The target is the putative cobalamin biosynthesis protein CbiX from Acaryochloridaceae.

Target sequence: MSARSAYLLVAHGSRDPRSQAALHQLGHQVKQALQSRGDQSPWVKTATLEFGSVPLKQQICHWGQQLTHIDQLVILPLFLLPGTHVRVDIPDVVTTVRQFLPQSLEIEVRSHLGSHPNLCQILRATMADTDVDRWILLSHGSRYPGGNQPVETLAQQLDAAPAYWSVSPSLRQTVTQMAAQPGLKVGVKPYFLFTGSIIDTISQEVDQLKCDFKHINLTFSSPLEPSAPLVHLIQELITA

Starting minibinder sequence: QFTPEEEKYARKFLRYLLRRRKRLGIKSKPTPEEAAEAYLELPNEEGAAVQDEPDEPVEGYSEEDIDELLEALQ

Backbone model:
Amino acid sequence: MSARSAYLLVAHGSRDPRSQAALHQLGHQVKQALQSRGDQSPWVKTATLEFGSVPLKQQICHWGQQLTHIDQLVILPLFLLPGTHVRVDIPDVVTTVRQFLPQSLEIEVRSHLGSHPNLCQILRATMADTDVDRWILLSHGSRYPGGNQPVETLAQQLDAAPAYWSVSPSLRQTVTQMAAQPGLKVGVKPYFLFTGSIIDTISQEVDQLKCDFKHINLTFSSPLEPSAPLVHLIQELITA
Amino acid sequence: QFTPEEEKYARKFLRYLLRRRKRLGIKSKPTPEEAAEAYLELPNEEGAAVQDEPDEPVEGYSEEDIDELLEALQ
Repeated sequence: MSARSAYLLVAHGSRDPRSQAALHQLGHQVKQALQSRGDQSPWVKTATLEFGSVPLKQQICHWGQQLTHIDQLVILPLFLLPGTHVRVDIPDVVTTVRQFLPQSLEIEVRSHLGSHPNLCQILRATMADTDVDRWILLSHGSRYPGGNQPVETLAQQLDAAPAYWSVSPSLRQTVTQMAAQPGLKVGVKPYFLFTGSIIDTISQEVDQLKCDFKHINLTFSSPLEPSAPLVHLIQELITA
Repeated sequence: QFTPEEEKYARKFLRYLLRRRKRLGIKSKPTPEEAAEAYLELPNEEGAAVQDEPDEPVEGYSEEDIDELLEALQ
């Protein structure tokens, strides 16, 4: 008999019901994609580090104790960047819950979503159909030394200028520099997983920038959302 | 050192940190050093959650408590 796996997709969590719905939709689409590849009863679930009804370790313990005839629990961090949640918190939760789950159940934490080399291609595809001269890749930003390097690398691959919401160079600083070229078509691509309050706030700043810089054409693109290409990338990370 | 917008964000972060500590059962007030370290190491996706933090005062903490911690972030 082949080894049987259960898949747990772990996100940060959000108070925003739109982000909560997107996570649920993504989990459902991953389950459907596994079914279409021949897994008649795939074990797929989503969980969150924050803002769930119970702590993540309880979510894993409860579900893991229900996994009968399953050889492996595969955990995929749904994170774009390898911050402390990916490096420390999720591994610590796994270490803690290990003692409450059957010793026969192997538990593996896979590389986070943003580590997949084809994420760049997904982003490029969403940017290609827009009439834009210059792209800004907008991330939240980190004060941690080297914390923004993955964003810098991705922006270079996309031929985009990196900008940050919480640190320099800010979105406003970057648009101000580009606005020296009248008539320029500038697109802002938010590097975030799912929509939510932060996307709304960024959209309002983009609206203000449109008012402040009427001599350029500024557009705001969507964040990463559930889609067939994203589901395929997740399948590669969890079934490899 | 902070612009007005940077200060507004830093205050939201401090409220988030205090509430998170309460959710984790940590009753002690963070030291200025602990707050500064947390701010430095803030994960990108957690920063999005900070943006959603309610503006209401954190129960058990005064605005003076926030002001003291804010100094450590600058």

All structures and binding changes described here are computational predictions, not measurements.

## Variant 1

The starting design, the first baseline, receives four substitutions: arginine 23 to alanine, leucine 40 to serine, asparagine 44 to leucine and alanine 48 to leucine. Arg23 forms a salt bridge with target Glu50, Leu40 lies against target Arg143 and Tyr144, Asn44 hydrogen-bonds to target Ser139 and His140, and Ala48 touches target Ile198.

Computed binding goes down sharply, and no reliable pose emerges. Lost polar contacts may contribute, but no single substitution can be blamed.

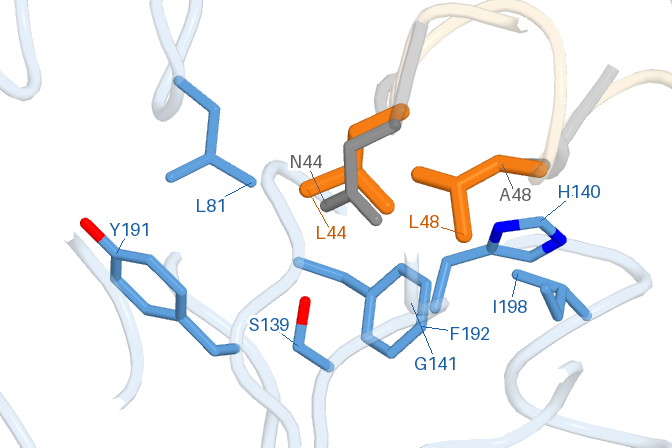
Asparagine 44 and alanine 48 to leucine, overlaid on the baseline pose near target Ser139, His140 and Ile198, with old side chains gray, new ones orange and target residues blue. These views use one predicted model apiece and draw its polar contacts as dashes; the text counts only contacts that most of the models share.

## Variant 2

This variant changes arginine 23 to valine, glutamate 41 to leucine, leucine 42 to tyrosine and aspartate 52 to alanine. Arg23 pairs with target Glu50, Glu41 rests on target Tyr144, Leu42 grazes target His140, and Asp52 hydrogen-bonds to target Ser197.

The set is predicted to weaken binding greatly. The binder cannot be placed with confidence, perhaps because nonpolar side chains replace a salt bridge and a hydrogen bond.

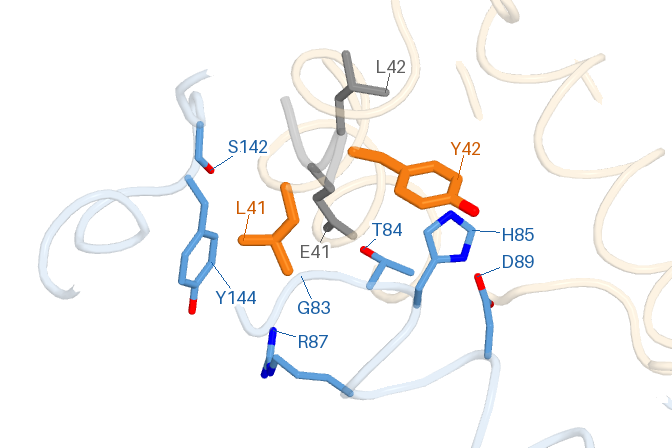
Glutamate 41 to leucine and leucine 42 to tyrosine, near target Thr84, Ser142 and Tyr144.

## Variant 3

The only substitution is glutamate 45 to lysine, in binder helix 3. Glu45 sits against target His12 and Phe79 and hydrogen-bonds to the target's Leu80 backbone.

Lysine is predicted to destabilize the complex severely, leaving the pose uncertain. It probably cannot replace the carboxylate as an acceptor for the backbone hydrogen bond.

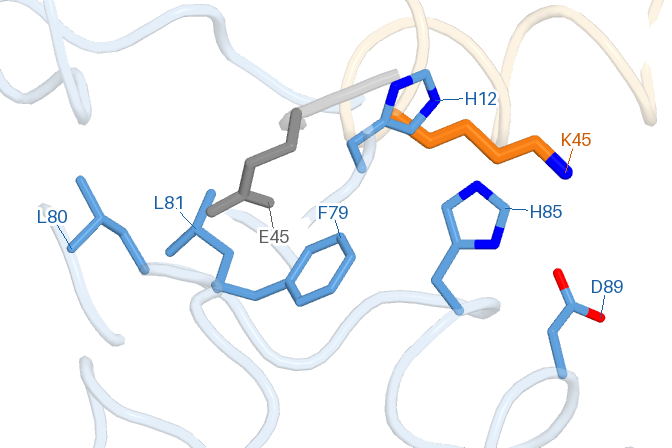
Glutamate 45 to lysine, beside target His12, Phe79 and Leu80.

## Variant 4

Next comes asparagine 44 to phenylalanine. Asn44 touches target Leu81 and hydrogen-bonds to the target's Ser139 and His140 backbone.

Computed binding goes down. The binder shifts, and Phe44 meets target Ile198 while bonding to target His140 through its own backbone. Binder Arg21 gains a salt bridge to target Asp92, but binder Tyr9 loses its bond to target His140. The ring seems ill suited to a site that holds a small polar amide.

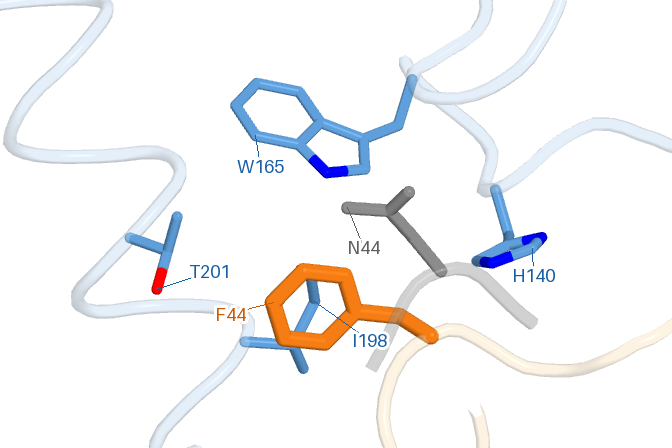
Asparagine 44 to phenylalanine, with the old binder overlaid on the new pose near target His140 and Ile198.

## Variant 5

Binder helix 3 takes alanine 48 to isoleucine and aspartate 52 to proline. The original residues contact target Ile198 and Ser197, respectively.

Together they are predicted to diminish binding greatly, and no dependable pose results. Proline may distort the helix, or the branched isoleucine may crowd the interface.

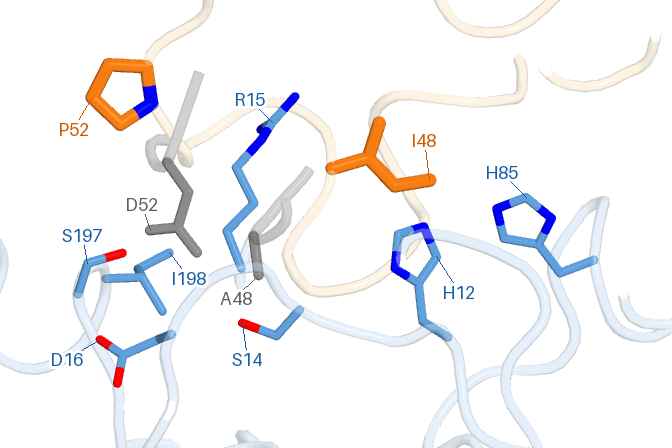
Aspartate 52 to proline and alanine 48 to isoleucine, near target Ser14, Ser197 and Ile198.

## Variant 6

Glutamate 45 to valine revisits the binder residue that contacts target His12, Phe79 and Leu80.

Computed binding falls steeply, with the binder's placement unresolved. Since neutral valine and positive lysine both fare badly, the likely cause is loss of glutamate's hydrogen bond and fit, rather than charge reversal alone.

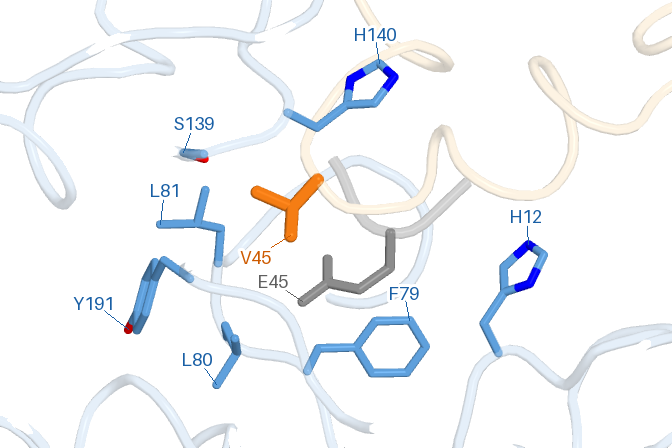
Glutamate 45 to valine, among target His12, Phe79, Leu80 and Leu81.

## Variant 7

Binder helix 1 receives tyrosine 16 to threonine and arginine 23 to proline. Tyr16 only brushes target His12, Glu50 and Phe51, whereas Arg23 pairs with that glutamate and lies against the phenylalanine.

The pair is predicted to destabilize the complex greatly and yields no trustworthy pose. Helix disruption is plausible, as is loss of the salt bridge, although Arg23 is not changed alone here or in variants 1 and 2.

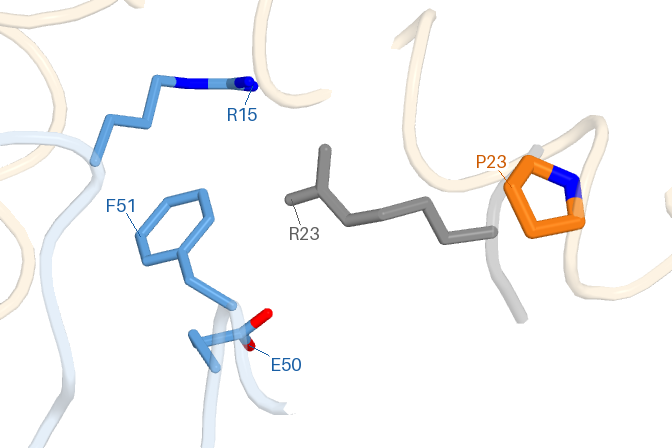
Arginine 23 to proline, near target Arg15, Glu50 and Phe51.

## Variant 8

Still on the starting design, proline 43 to aspartate alters the loop before helix 3. Pro43 makes only glancing contact with target Gly83 and His85.

This substitution is predicted to strengthen binding greatly, and the variant becomes the baseline. Asp43 itself merely skims target Leu81, Gly83 and His140 through Ser142. Elsewhere, binder Tyr16 gains a hydrogen bond to target His12, and binder Leu42 and Gln51 settle against target His140 and Thr201, respectively. Removing proline's backbone constraint may let the binder seat better.

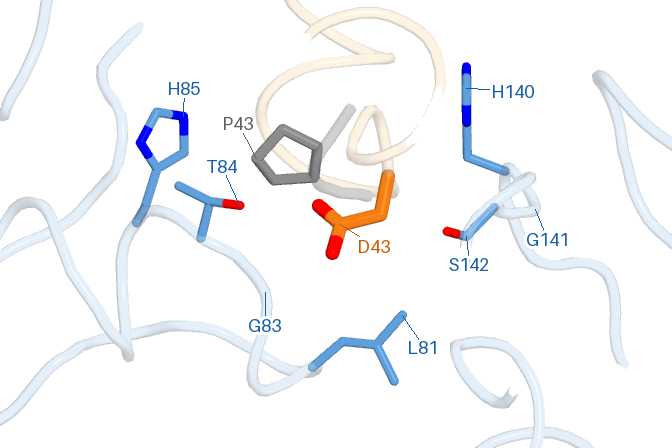
Proline 43 to aspartate, near target Leu81, Gly83, His85 and His140.

## Variant 9

Leucine 24 to lysine is combined with leucine 40 to methionine. Leu24, in helix 1, has no persistent target contact. Leu40, in helix 2, lies against target Arg143 and Tyr144 and bonds backbone to backbone with the latter.

Computed binding goes up, and both substitutions are carried forward. Lys24 forms a salt bridge with target Glu50, and Met40 adds a backbone bond to target Arg143. Either gain might outweigh the loss of a hydrogen bond between binder Gln51 and target Trp165.

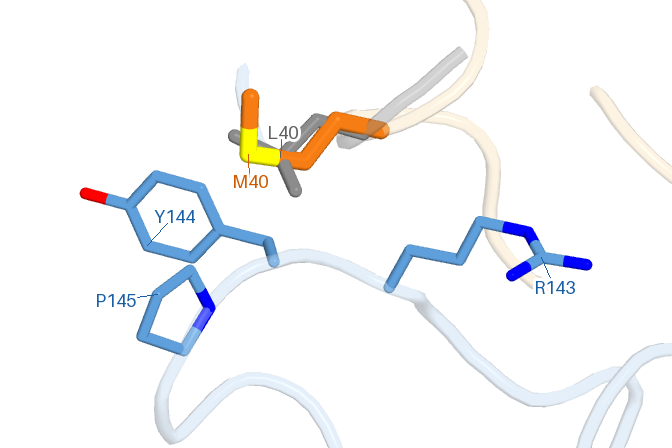
Leucine 40 to methionine, beside target Arg143, Tyr144 and Pro145.

## Variant 10

The substitutions are methionine 40 to alanine, glutamate 41 to histidine, glutamine 51 to threonine and aspartate 52 to glutamate. In the baseline, Met40 holds target Arg143 and Tyr144, and Glu41 bonds to target Thr84 and Arg87. Gln51 touches target Ile198 and Thr201, while Asp52 hydrogen-bonds to target Ser14 and Ser197.

The combination is predicted to boost binding and becomes the baseline. Ala40 keeps the backbone bonds and adds one to target Ser142. His41 rests on target Thr84 and Tyr144, without the salt bridge to Arg87. Thr51 hydrogen-bonds to the target's Ser197 and Ile198 backbone. Glu52 bonds to the target's Ser14 and Arg15 backbone, though it remains near the like charge of target Asp16. The added hydrogen bonds may explain the gain, but individual contributions are unresolved.

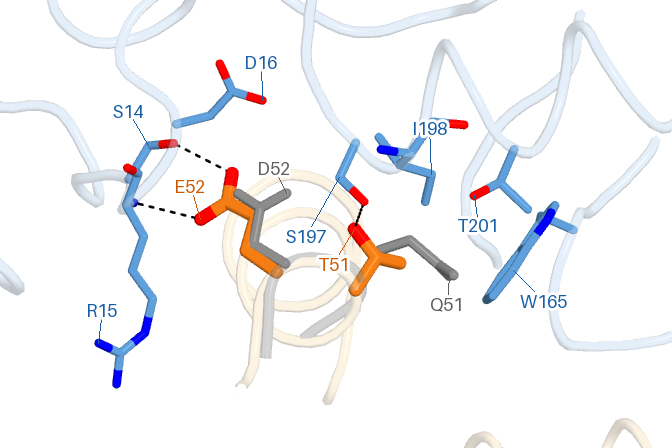
Aspartate 52 to glutamate and glutamine 51 to threonine, near target Ser14, Arg15, Ser197 and Ile198.

## Variant 11

Leucine 42 to glutamine changes a binder loop residue that leans on target His140.

The substitution is predicted to weaken binding. Gln42 retains that contact, but binder Ala40, His41 and Asp43 lose contacts with target Ser142, Thr84 and Leu81, respectively. Nonpolar leucine probably helps position the surrounding segment.

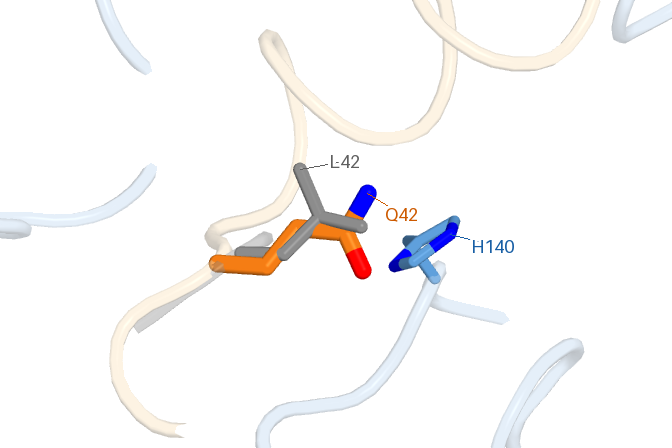
Leucine 42 to glutamine, beside target His140.

## Variant 12

Binder helix 1 takes tyrosine 9 to leucine and arginine 20 to asparagine. Tyr9 hydrogen-bonds to target His140 and touches target Trp165, while Arg20 lies against target Glu50.

Computed binding is essentially unchanged, so the baseline stays. Leu9 meets target Ser166, and Asn20 scarcely reaches target Glu50. Binder Glu46 also loses its bond to target His85. These losses may be minor, or offset by relief of the repulsion between binder Glu52 and target Asp16.

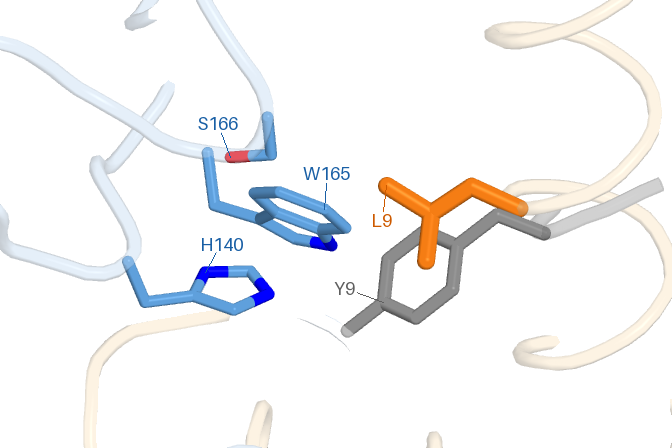
Tyrosine 9 to leucine, near target His140, Trp165 and Ser166.

## Variant 13

Histidine 41 to glutamate restores the starting residue in binder helix 2, where His41 contacts target Thr84 and Tyr144.

The reversion is predicted to leave binding about the same, and histidine is retained. Glu41 regains a hydrogen bond to target Thr84 and a salt bridge to target Arg87, perhaps just repaying the cost of desolvating its charge. This suggests that the gain in variant 10 comes from its other substitutions.

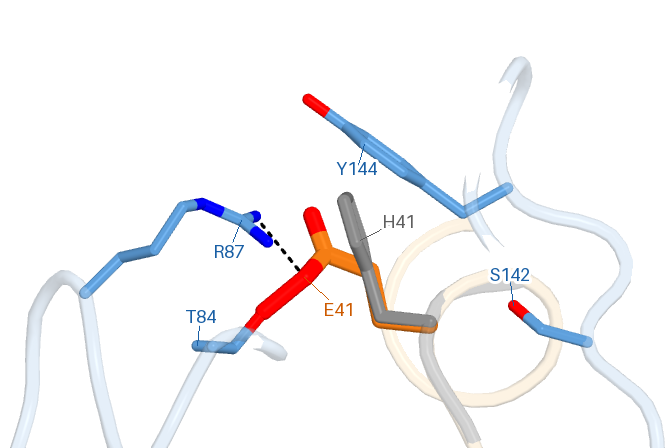
Histidine 41 to glutamate, among target Thr84, Arg87 and Tyr144.

## Variant 14

This variant combines tyrosine 9 to threonine, leucine 42 to threonine, glutamate 46 to serine and alanine 48 to phenylalanine. Tyr9 and Leu42 both touch target His140, Glu46 contacts target His12 and His85, and Ala48 meets target Ile198.

Computed binding goes down sharply. Thr9 has no lasting contact, Thr42 only grazes the target, and Ser46 keeps just the bond to target His85. Phe48 adds target Phe192 and Gly196, but binder Tyr16, Asp43 and Thr51 each lose a contact. The ring may displace the binder, or the smaller side chains may give up too much packing.

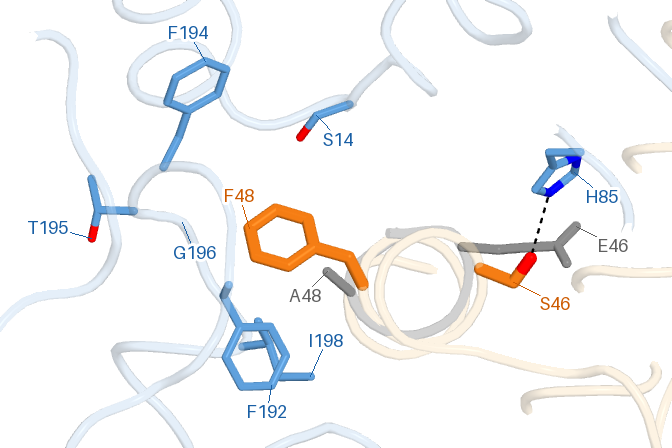
Alanine 48 to phenylalanine and glutamate 46 to serine, near target His85, Phe192, Gly196 and Ile198.

## Variant 15

Two binder loop positions change: aspartate 43 to tyrosine and proline 54 to tyrosine. Asp43 touches target Leu81, and Pro54 touches target Arg15.

The pair is predicted to diminish binding and is not kept. Tyr43 spreads across target Leu81 through Gly83 and Ser142 and bonds to the target's Gly147 backbone, while Tyr54 hydrogen-bonds to target Arg15. However, binder Tyr16 leaves target Phe51, and binder Glu46 loses its packing against target His12 and its bond to target His85. The local gains seem to cost a better fit elsewhere.

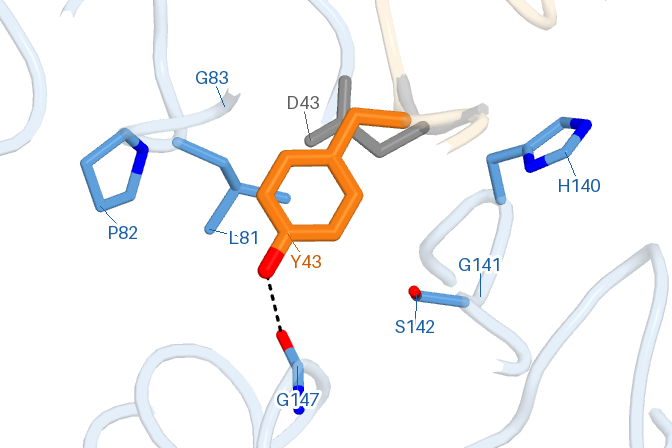
Aspartate 43 to tyrosine, near target Leu81, Pro82, Ser142 and Gly147.

## Overall best design

Variant 10 is the best design, with far stronger predicted binding than the start. Its net substitutions are leucine 24 to lysine, leucine 40 to alanine, glutamate 41 to histidine, proline 43 to aspartate, glutamine 51 to threonine and aspartate 52 to glutamate.

Final sequence: QFTPEEEKYARKFLRYLLRRRKRKGIKSKPTPEEAAEAYAHLDNEEGAAVTEEPDEPVEGYSEEDIDELLEALQ

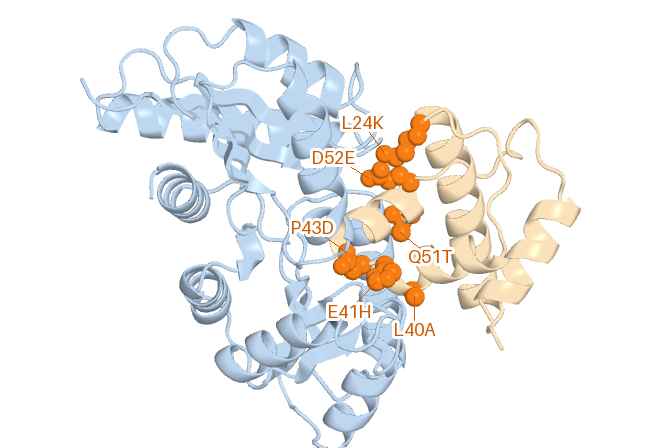
The whole final complex, with the target pale blue, the binder pale orange and side chains that differ from the start as orange spheres.

## What the predictions favor

The predictions favor polar anchors on binder helix 3: a small amide, Asn44, at target Ser139 and His140, and a carboxylate, Glu45, at the target's Leu80 backbone. In the preceding binder loop, they prefer leucine to glutamine at 42 and, strongly, aspartate to proline at 43.

Combined substitutions give less direct support for basic binder residues at 23 and 24 facing target Glu50, glutamate at 46 against target His12 and His85, a small residue at 48 beside target Ile198, and hydrogen-bonding threonine and glutamate at 51 and 52. Binder position 40 appears to work mainly through its backbone, while 9, 20 and 41 tolerate some change.

The predictions disfavor replacing either anchor and, less certainly, placing proline in the contacting helices or bulky residues at binder position 48. Aromatic side chains that add local contacts are also disfavored when they come at the expense of established ones.